Editing a minibinder against a HEAT repeat protein

The starting design is a 93-residue minibinder that lays its first two helices against a largely helical face of a HEAT repeat domain-containing protein from Methanomicrobiales.

Target: MSYMDIENLSMDELLKLLRHREIEIRWRAARALGSCGGDAVNPLIARLYDDDQNVRMLSIWSLGRIGDKRAIGPISRALHDPDTMIQIASEGALSRLRRS

Starting design: SFSDSAFNFVMFLIKEDPEVAARYLRRLLNKAREQDRRIYRELLRSLEEAVEEKLEESDENDEGEEAEILRAMLKALREFLEEEEEEEEEEEE

In the binder's first helix, Phe9 rests against target Met57 and Leu58, Phe12 meets target Trp27 and Trp61, and Glu16 pairs with target Arg31. Asp17, in the binder's connecting loop, pairs with target Arg96. From the second helix, Tyr24 and Arg27 reach the region around target Ile88.

The structures and every effect on binding described here come from computation, with no experiment behind them. Each mutant is made from, and compared with, the best design so far, called the incumbent. Edits always refer to the binder.

1. What happens when Ser5Arg and Phe12His in the first helix are combined with Arg23His in the second? Prediction: The mutant ranks better than the starting design. Binder Ser5 hydrogen-bonds to target Asn54, whereas the longer, positive arginine lies against target Gln53 and forms a salt bridge with Asp83. Binder His12 keeps target Trp27 but gives up Trp61, and binder His23 trades a hydrogen bond to target Ser95 for one to the backbone of Gly92. No edit can be credited alone, and all three carry forward in the new incumbent.

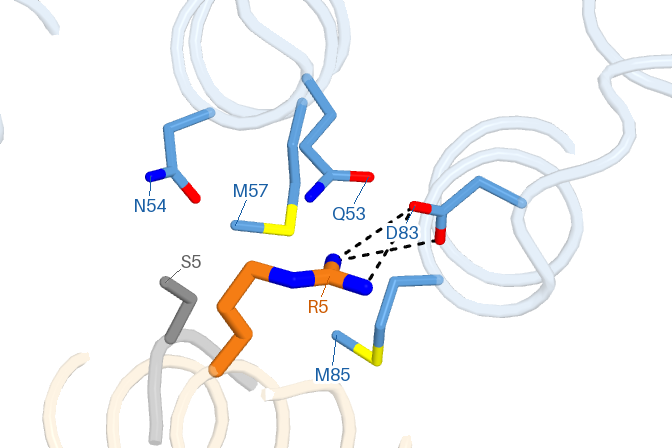
Ser5Arg, with the old side chain in gray, the new one in orange, and target Gln53, Asn54, Met57, Asp83 and Met85 in blue. Only one of the repeated predictions is pictured each time, with dashes for its possible hydrogen bonds; the text follows the consensus of the predictions, so the two can differ.

2. What does Arg27Lys do in the second helix? Prediction: The modelled interaction gets weaker. Binder Arg27 leans on target Ile88 and forms a salt bridge with Glu91, while lysine only grazes them. The charge is unchanged, so arginine's reach and broad, flat tip probably matter. The incumbent stays.

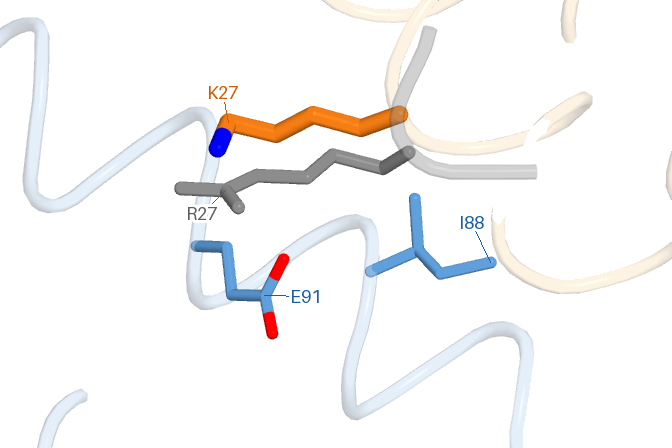
Arg27Lys beside target Ile88 and Glu91.

3. How does Phe2Leu, at the start of the first helix, fare? Prediction: It scores below the incumbent. Binder Phe2 covers target Thr84 and Met85, but leucine makes no lasting contact with the target. Both side chains are hydrophobic, which suggests that the larger ring is needed to span the gap.

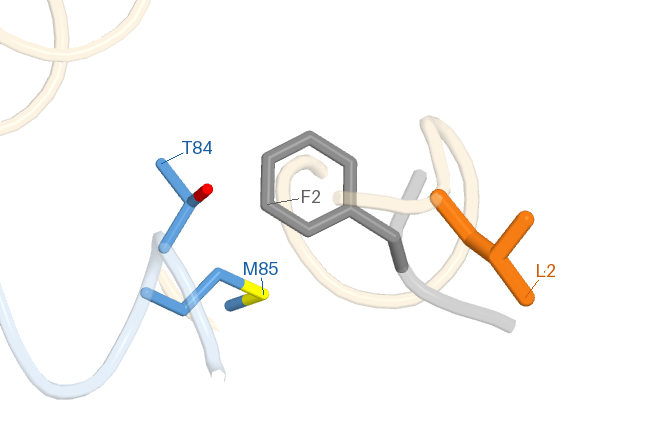
Phe2Leu with target Thr84 and Met85.

4. What follows from Ala6Thr, one turn along that helix? Prediction: Predicted affinity decreases. Either residue touches target Met85, but with threonine present, binder Phe2 loses target Thr84 and binder Phe9 loses Met85. Despite gains elsewhere, the branched side chain may crowd a spot that alanine fits neatly.

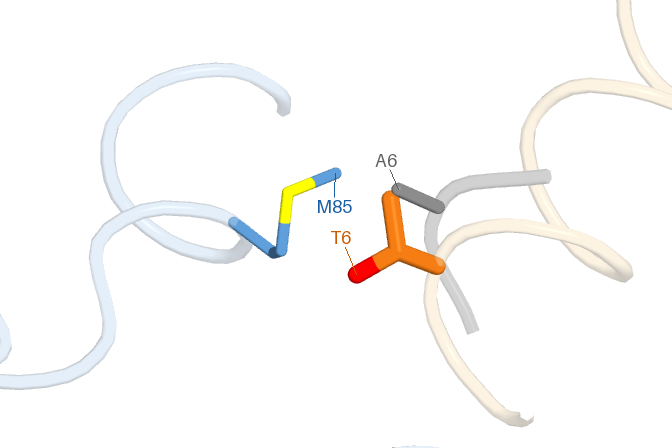
Ala6Thr next to target Met85.

5. How does Leu13Met in the first helix compare? Prediction: This mutant ranks worse. At binder position 13, leucine and methionine both sit against target Trp27 and Trp61, so these contacts do not explain the result. Methionine's greater flexibility could make it more costly to hold in place.

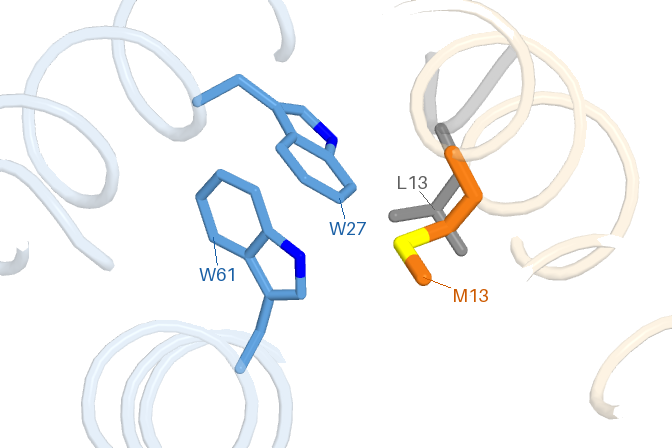
Leu13Met against target Trp27 and Trp61.

6. What is the effect of Arg5Val? Prediction: The modelled interaction gets weaker. Binder Arg5 contacts target Gln53 and pairs with Asp83, whereas valine merely brushes Gln53, Asn54 and Met85. A short, uncharged side chain cannot make the salt bridge, a likely cause of the decline.

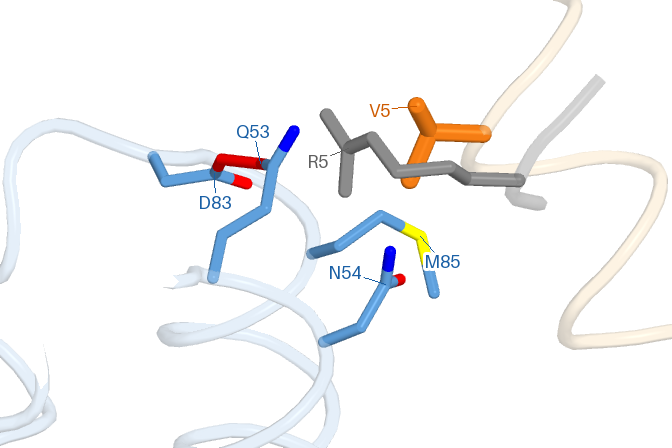
Arg5Val among target Gln53, Asn54, Asp83 and Met85.

7. What about Phe9Leu, midway along the first helix? Prediction: The mutant scores far below the incumbent. Binder Phe9 now nestles among target Trp27, Met57 and Met85, but with leucine the binder cannot be placed reliably on the target. The ring seems to act as an anchor, filling a hydrophobic site in a way that a smaller aliphatic group cannot.

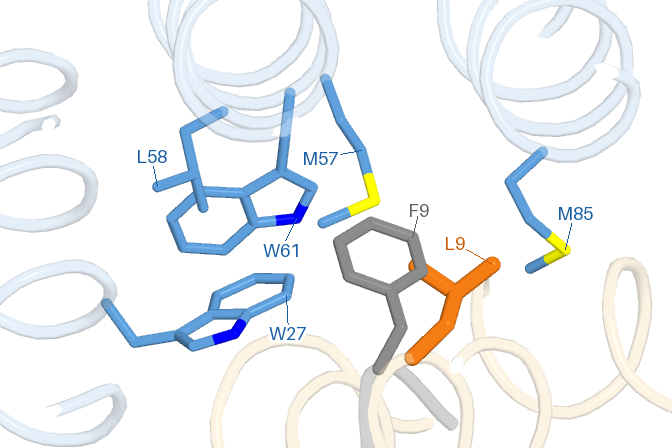
Phe9Leu amid target Trp27, Met57, Leu58, Trp61 and Met85.

8. Where does Arg5Leu leave the design? Prediction: It ranks far worse, with no trustworthy model of the complex. Like valine, leucine has no charge to reproduce the pairing of binder Arg5 with target Asp83. The contacts do not reveal why it fares so much worse than valine.

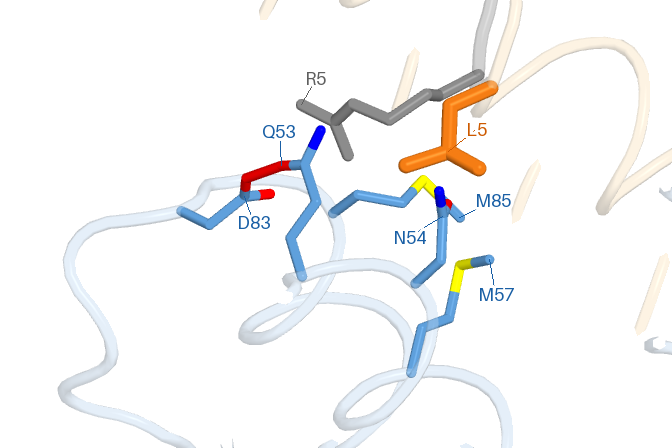
Arg5Leu near target Gln53, Asn54, Met57, Asp83 and Met85.

9. How do Arg5Tyr, His12Lys and Leu28Ile perform together? Prediction: Predicted affinity decreases. Binder Tyr5 touches target Gln53 and Met57 but lacks arginine's bridge to Asp83. Binder Lys12 keeps target Trp27 and adds a salt bridge to Glu24. In the second helix, binder Ile28 fails to hold the contact that leucine makes with target Ile88. The losses appear to outweigh the gains, though the edits cannot be judged separately.

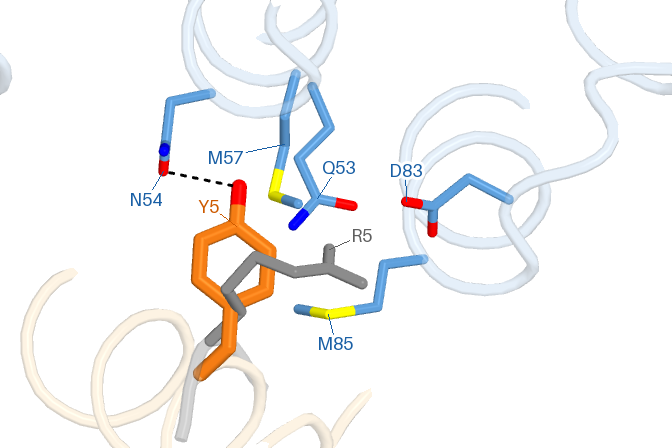
Arg5Tyr with target Gln53, Asn54, Met57, Asp83 and Met85.

10. What comes of combining Phe9Val, Leu13Met and Leu28Asp? Prediction: The mutant ranks far worse, and its placement on the target is uncertain. Valine shrinks the binder's Phe9 anchor, methionine repeats an edit that is unfavorable alone, and aspartate puts a charge where binder Leu28 meets the hydrophobic target Ile88. Any of them could contribute.

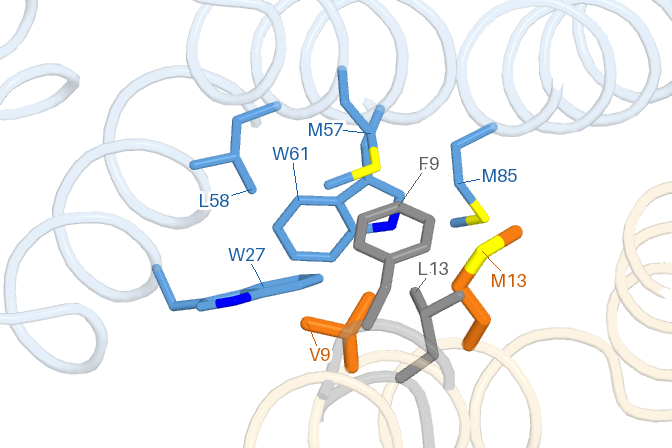
Phe9Val and Leu13Met, laid onto the earlier design's pose, with target Trp27, Met57, Leu58, Trp61 and Met85.

11. What results from Phe9Asp, Tyr24His and Arg27Ala? Prediction: The design scores far below the incumbent, and no dependable binding arrangement emerges. Aspartate brings a charge to the hydrophobic site of binder Phe9. Histidine is smaller and more polar than binder Tyr24, which lies over target Met85, Ile88 and Ala89, and alanine cannot pair with target Glu91 as binder Arg27 does. Their separate costs are unknown.

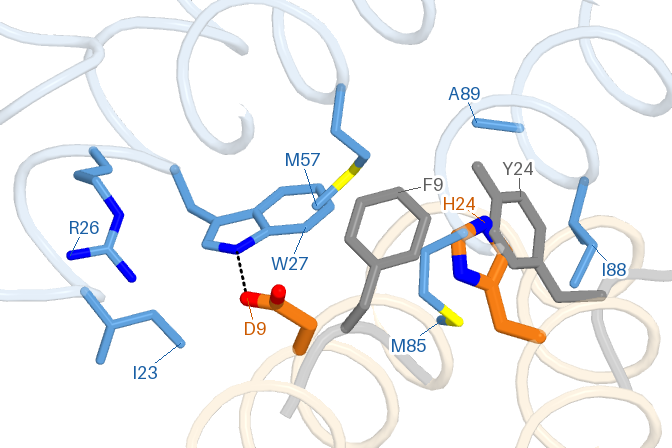
Phe9Asp and Tyr24His with target Ile23, Arg26, Trp27, Met57, Met85, Ile88 and Ala89.

12. How does the set Phe9Gly, Glu16Tyr and Arg27Leu fare? Prediction: It ranks far worse, leaving the complex too uncertain to read new contacts from. Glycine removes the binder's Phe9 side chain altogether and tends to loosen helices. The other edits remove the charges that pair binder Glu16 with target Arg31 and binder Arg27 with target Glu91. Losing the ring might be enough, but this mutant does not isolate it.

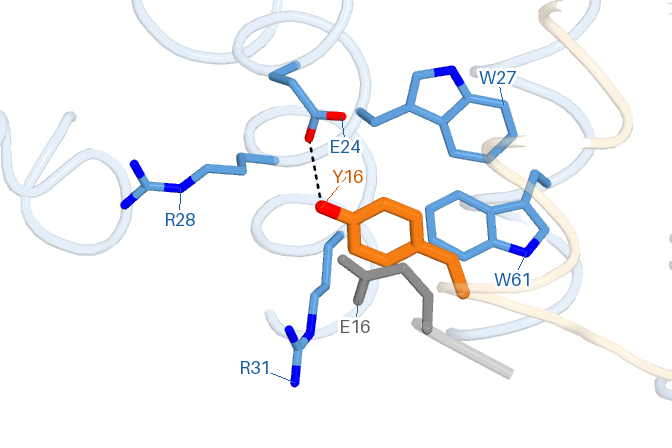
Glu16Tyr near target Glu24, Trp27, Arg28, Arg31 and Trp61.

13. What does Tyr24Phe do in the second helix? Prediction: The modelled interaction gets stronger. Either ring at binder position 24 lies over target Met85, Ile88 and Ala89, so the contacts alone do not account for the gain. These partners are all nonpolar, and dropping the hydroxyl plausibly avoids burying a polar group among them. Phe24 joins the incumbent.

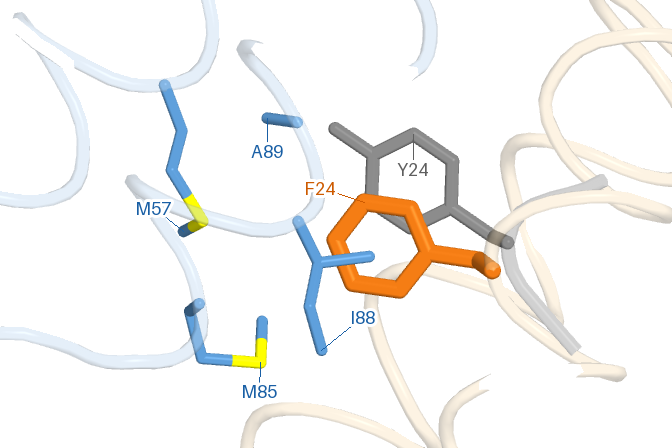
Tyr24Phe with target Met57, Met85, Ile88 and Ala89.

14. How do Arg5Lys, Phe24Leu and Arg27Lys compare as a group? Prediction: The mutant scores far below the new incumbent and has no reliable docked position. The lysines keep the charges facing target Asp83 and Glu91 but change their reach and shape, while leucine takes away the ring over target Met85, Ile88 and Ala89. Only Arg27Lys has been tried alone, so blame cannot be divided, but preserving charge and hydrophobicity is evidently not enough.

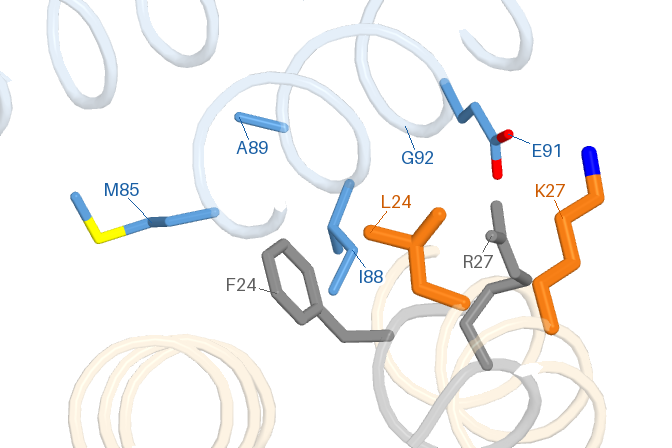
Phe24Leu and Arg27Lys beside target Met85, Ile88, Ala89, Glu91 and Gly92.

15. What happens with Glu16Asn, at the end of the first helix? Prediction: Predicted affinity increases. Binder Glu16 touches target Trp27 and Trp61 and forms a salt bridge with Arg31. Asparagine keeps both tryptophans and replaces the bridge with hydrogen bonding to Arg31, partly through backbone. A compact, neutral amide may suit this spot because it offers a partner for the arginine without holding a charge against the rings. Asn16 is carried forward.

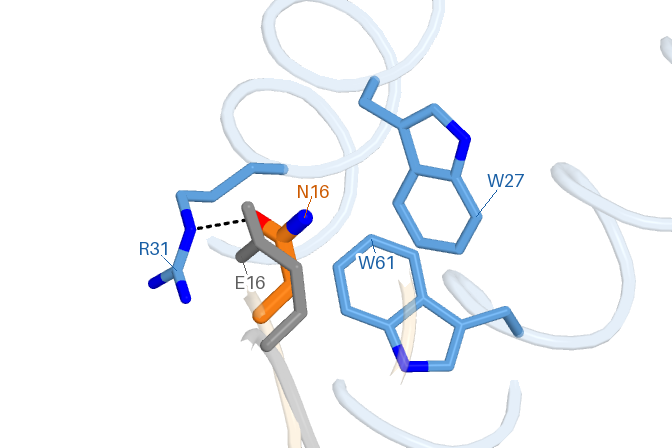
Glu16Asn with target Trp27, Arg31 and Trp61.

16. What is the outcome of Phe9Tyr, Lys15Arg and Asn16Asp together? Prediction: The mutant ranks worse. Binder Tyr9 retains target Trp27, Met57 and Met85 and adds Ala89, consistent with the site accepting an aromatic ring. Binder Arg15 keeps lysine's salt bridge to target Glu24 but comes near the like-charged Arg31. Binder Asp16 pairs with target Arg31 and Arg65 while losing Trp27. Charge repulsion or the buried hydroxyl could offset the new pairing, but neither is isolated.

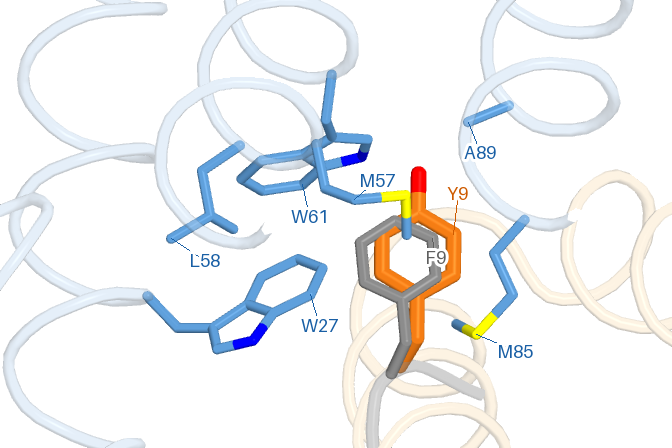
Phe9Tyr among target Trp27, Met57, Leu58, Trp61, Met85 and Ala89.

17. What does Asn16Asp do by itself? Prediction: The modelled interaction gets weaker. Binder Asp16 hydrogen-bonds to target Trp27, touches Trp61 and forms a salt bridge with Arg31 in place of asparagine's hydrogen bonds to it. Neighboring binder Asp17 gains a bridge to target Arg65 but no longer lies against Trp61. With both glutamate and aspartate ranking below asparagine, a negative charge here seems to cost more than its pairing repays.

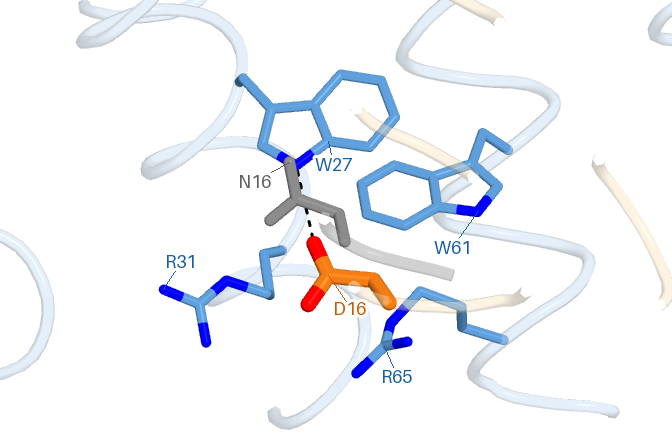
Asn16Asp with target Trp27, Arg31, Trp61 and Arg65.

18. What is the effect of Asp17Gln in the loop? Prediction: This mutant scores far below the incumbent. Binder Asp17 rests against target Trp61, hydrogen-bonds to it and forms a salt bridge with Arg96. With the longer, neutral glutamine, the model finds no convincing way to seat the binder. The loop probably depends on aspartate's charge, its short reach, or both.

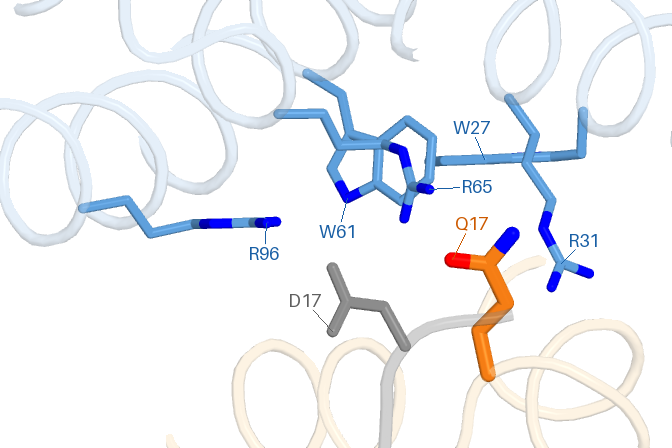
Asp17Gln near target Trp27, Arg31, Trp61, Arg65 and Arg96.

The best design overall is mutant 15, which carries Ser5Arg, Phe12His, Glu16Asn, Arg23His and Tyr24Phe. It ranks far better than the starting design, and its interface is predicted with confidence.

Final design: SFSDRAFNFVMHLIKNDPEVAAHFLRRLLNKAREQDRRIYRELLRSLEEAVEEKLEESDENDEGEEAEILRAMLKALREFLEEEEEEEEEEEE

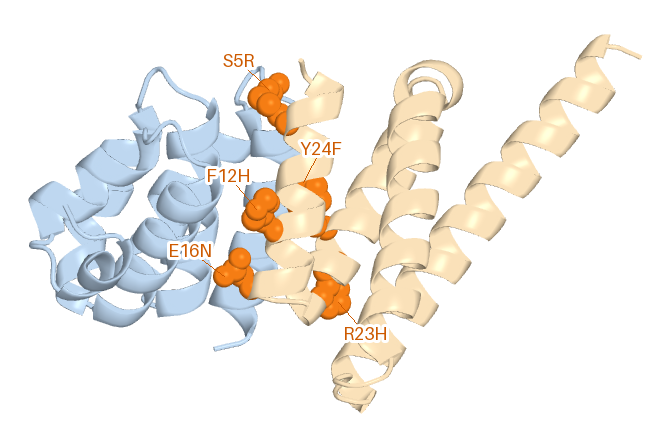
The whole final complex, with the target in pale blue, the binder in pale orange and the side chains that differ from the start as orange spheres.

The predictions favor a hydrophobic center built on binder phenylalanines: Phe9 among target Trp27, Met57 and Met85, Phe24 over target Met85, Ile88 and Ala89, and Phe2 on target Thr84 and Met85. Beside them, they prefer a small Ala6 on the binder over threonine, and Leu13 over methionine against the target's Trp27 and Trp61. Binder Leu28 adds cover for target Ile88, though it is only changed alongside other edits.

Around that center, the predictions favor particular polar side chains. Binder Arg5 pairs with target Asp83, binder Asp17 engages target Trp61 and Arg96, and a neutral binder Asn16 hydrogen-bonds to target Arg31. Arginine is also preferred to lysine at binder position 27, where in the final model it lies along target Ile88, Glu91 and Gly92. The binder's His12 and His23 are retained without evidence of their individual worth.

The edits to avoid, on these predictions, are those that strip the binder of its aromatic rings, above all at position 9, put an aliphatic residue at position 5, replace Asp17 with glutamine, or place an acid at position 16 for the sake of a salt bridge.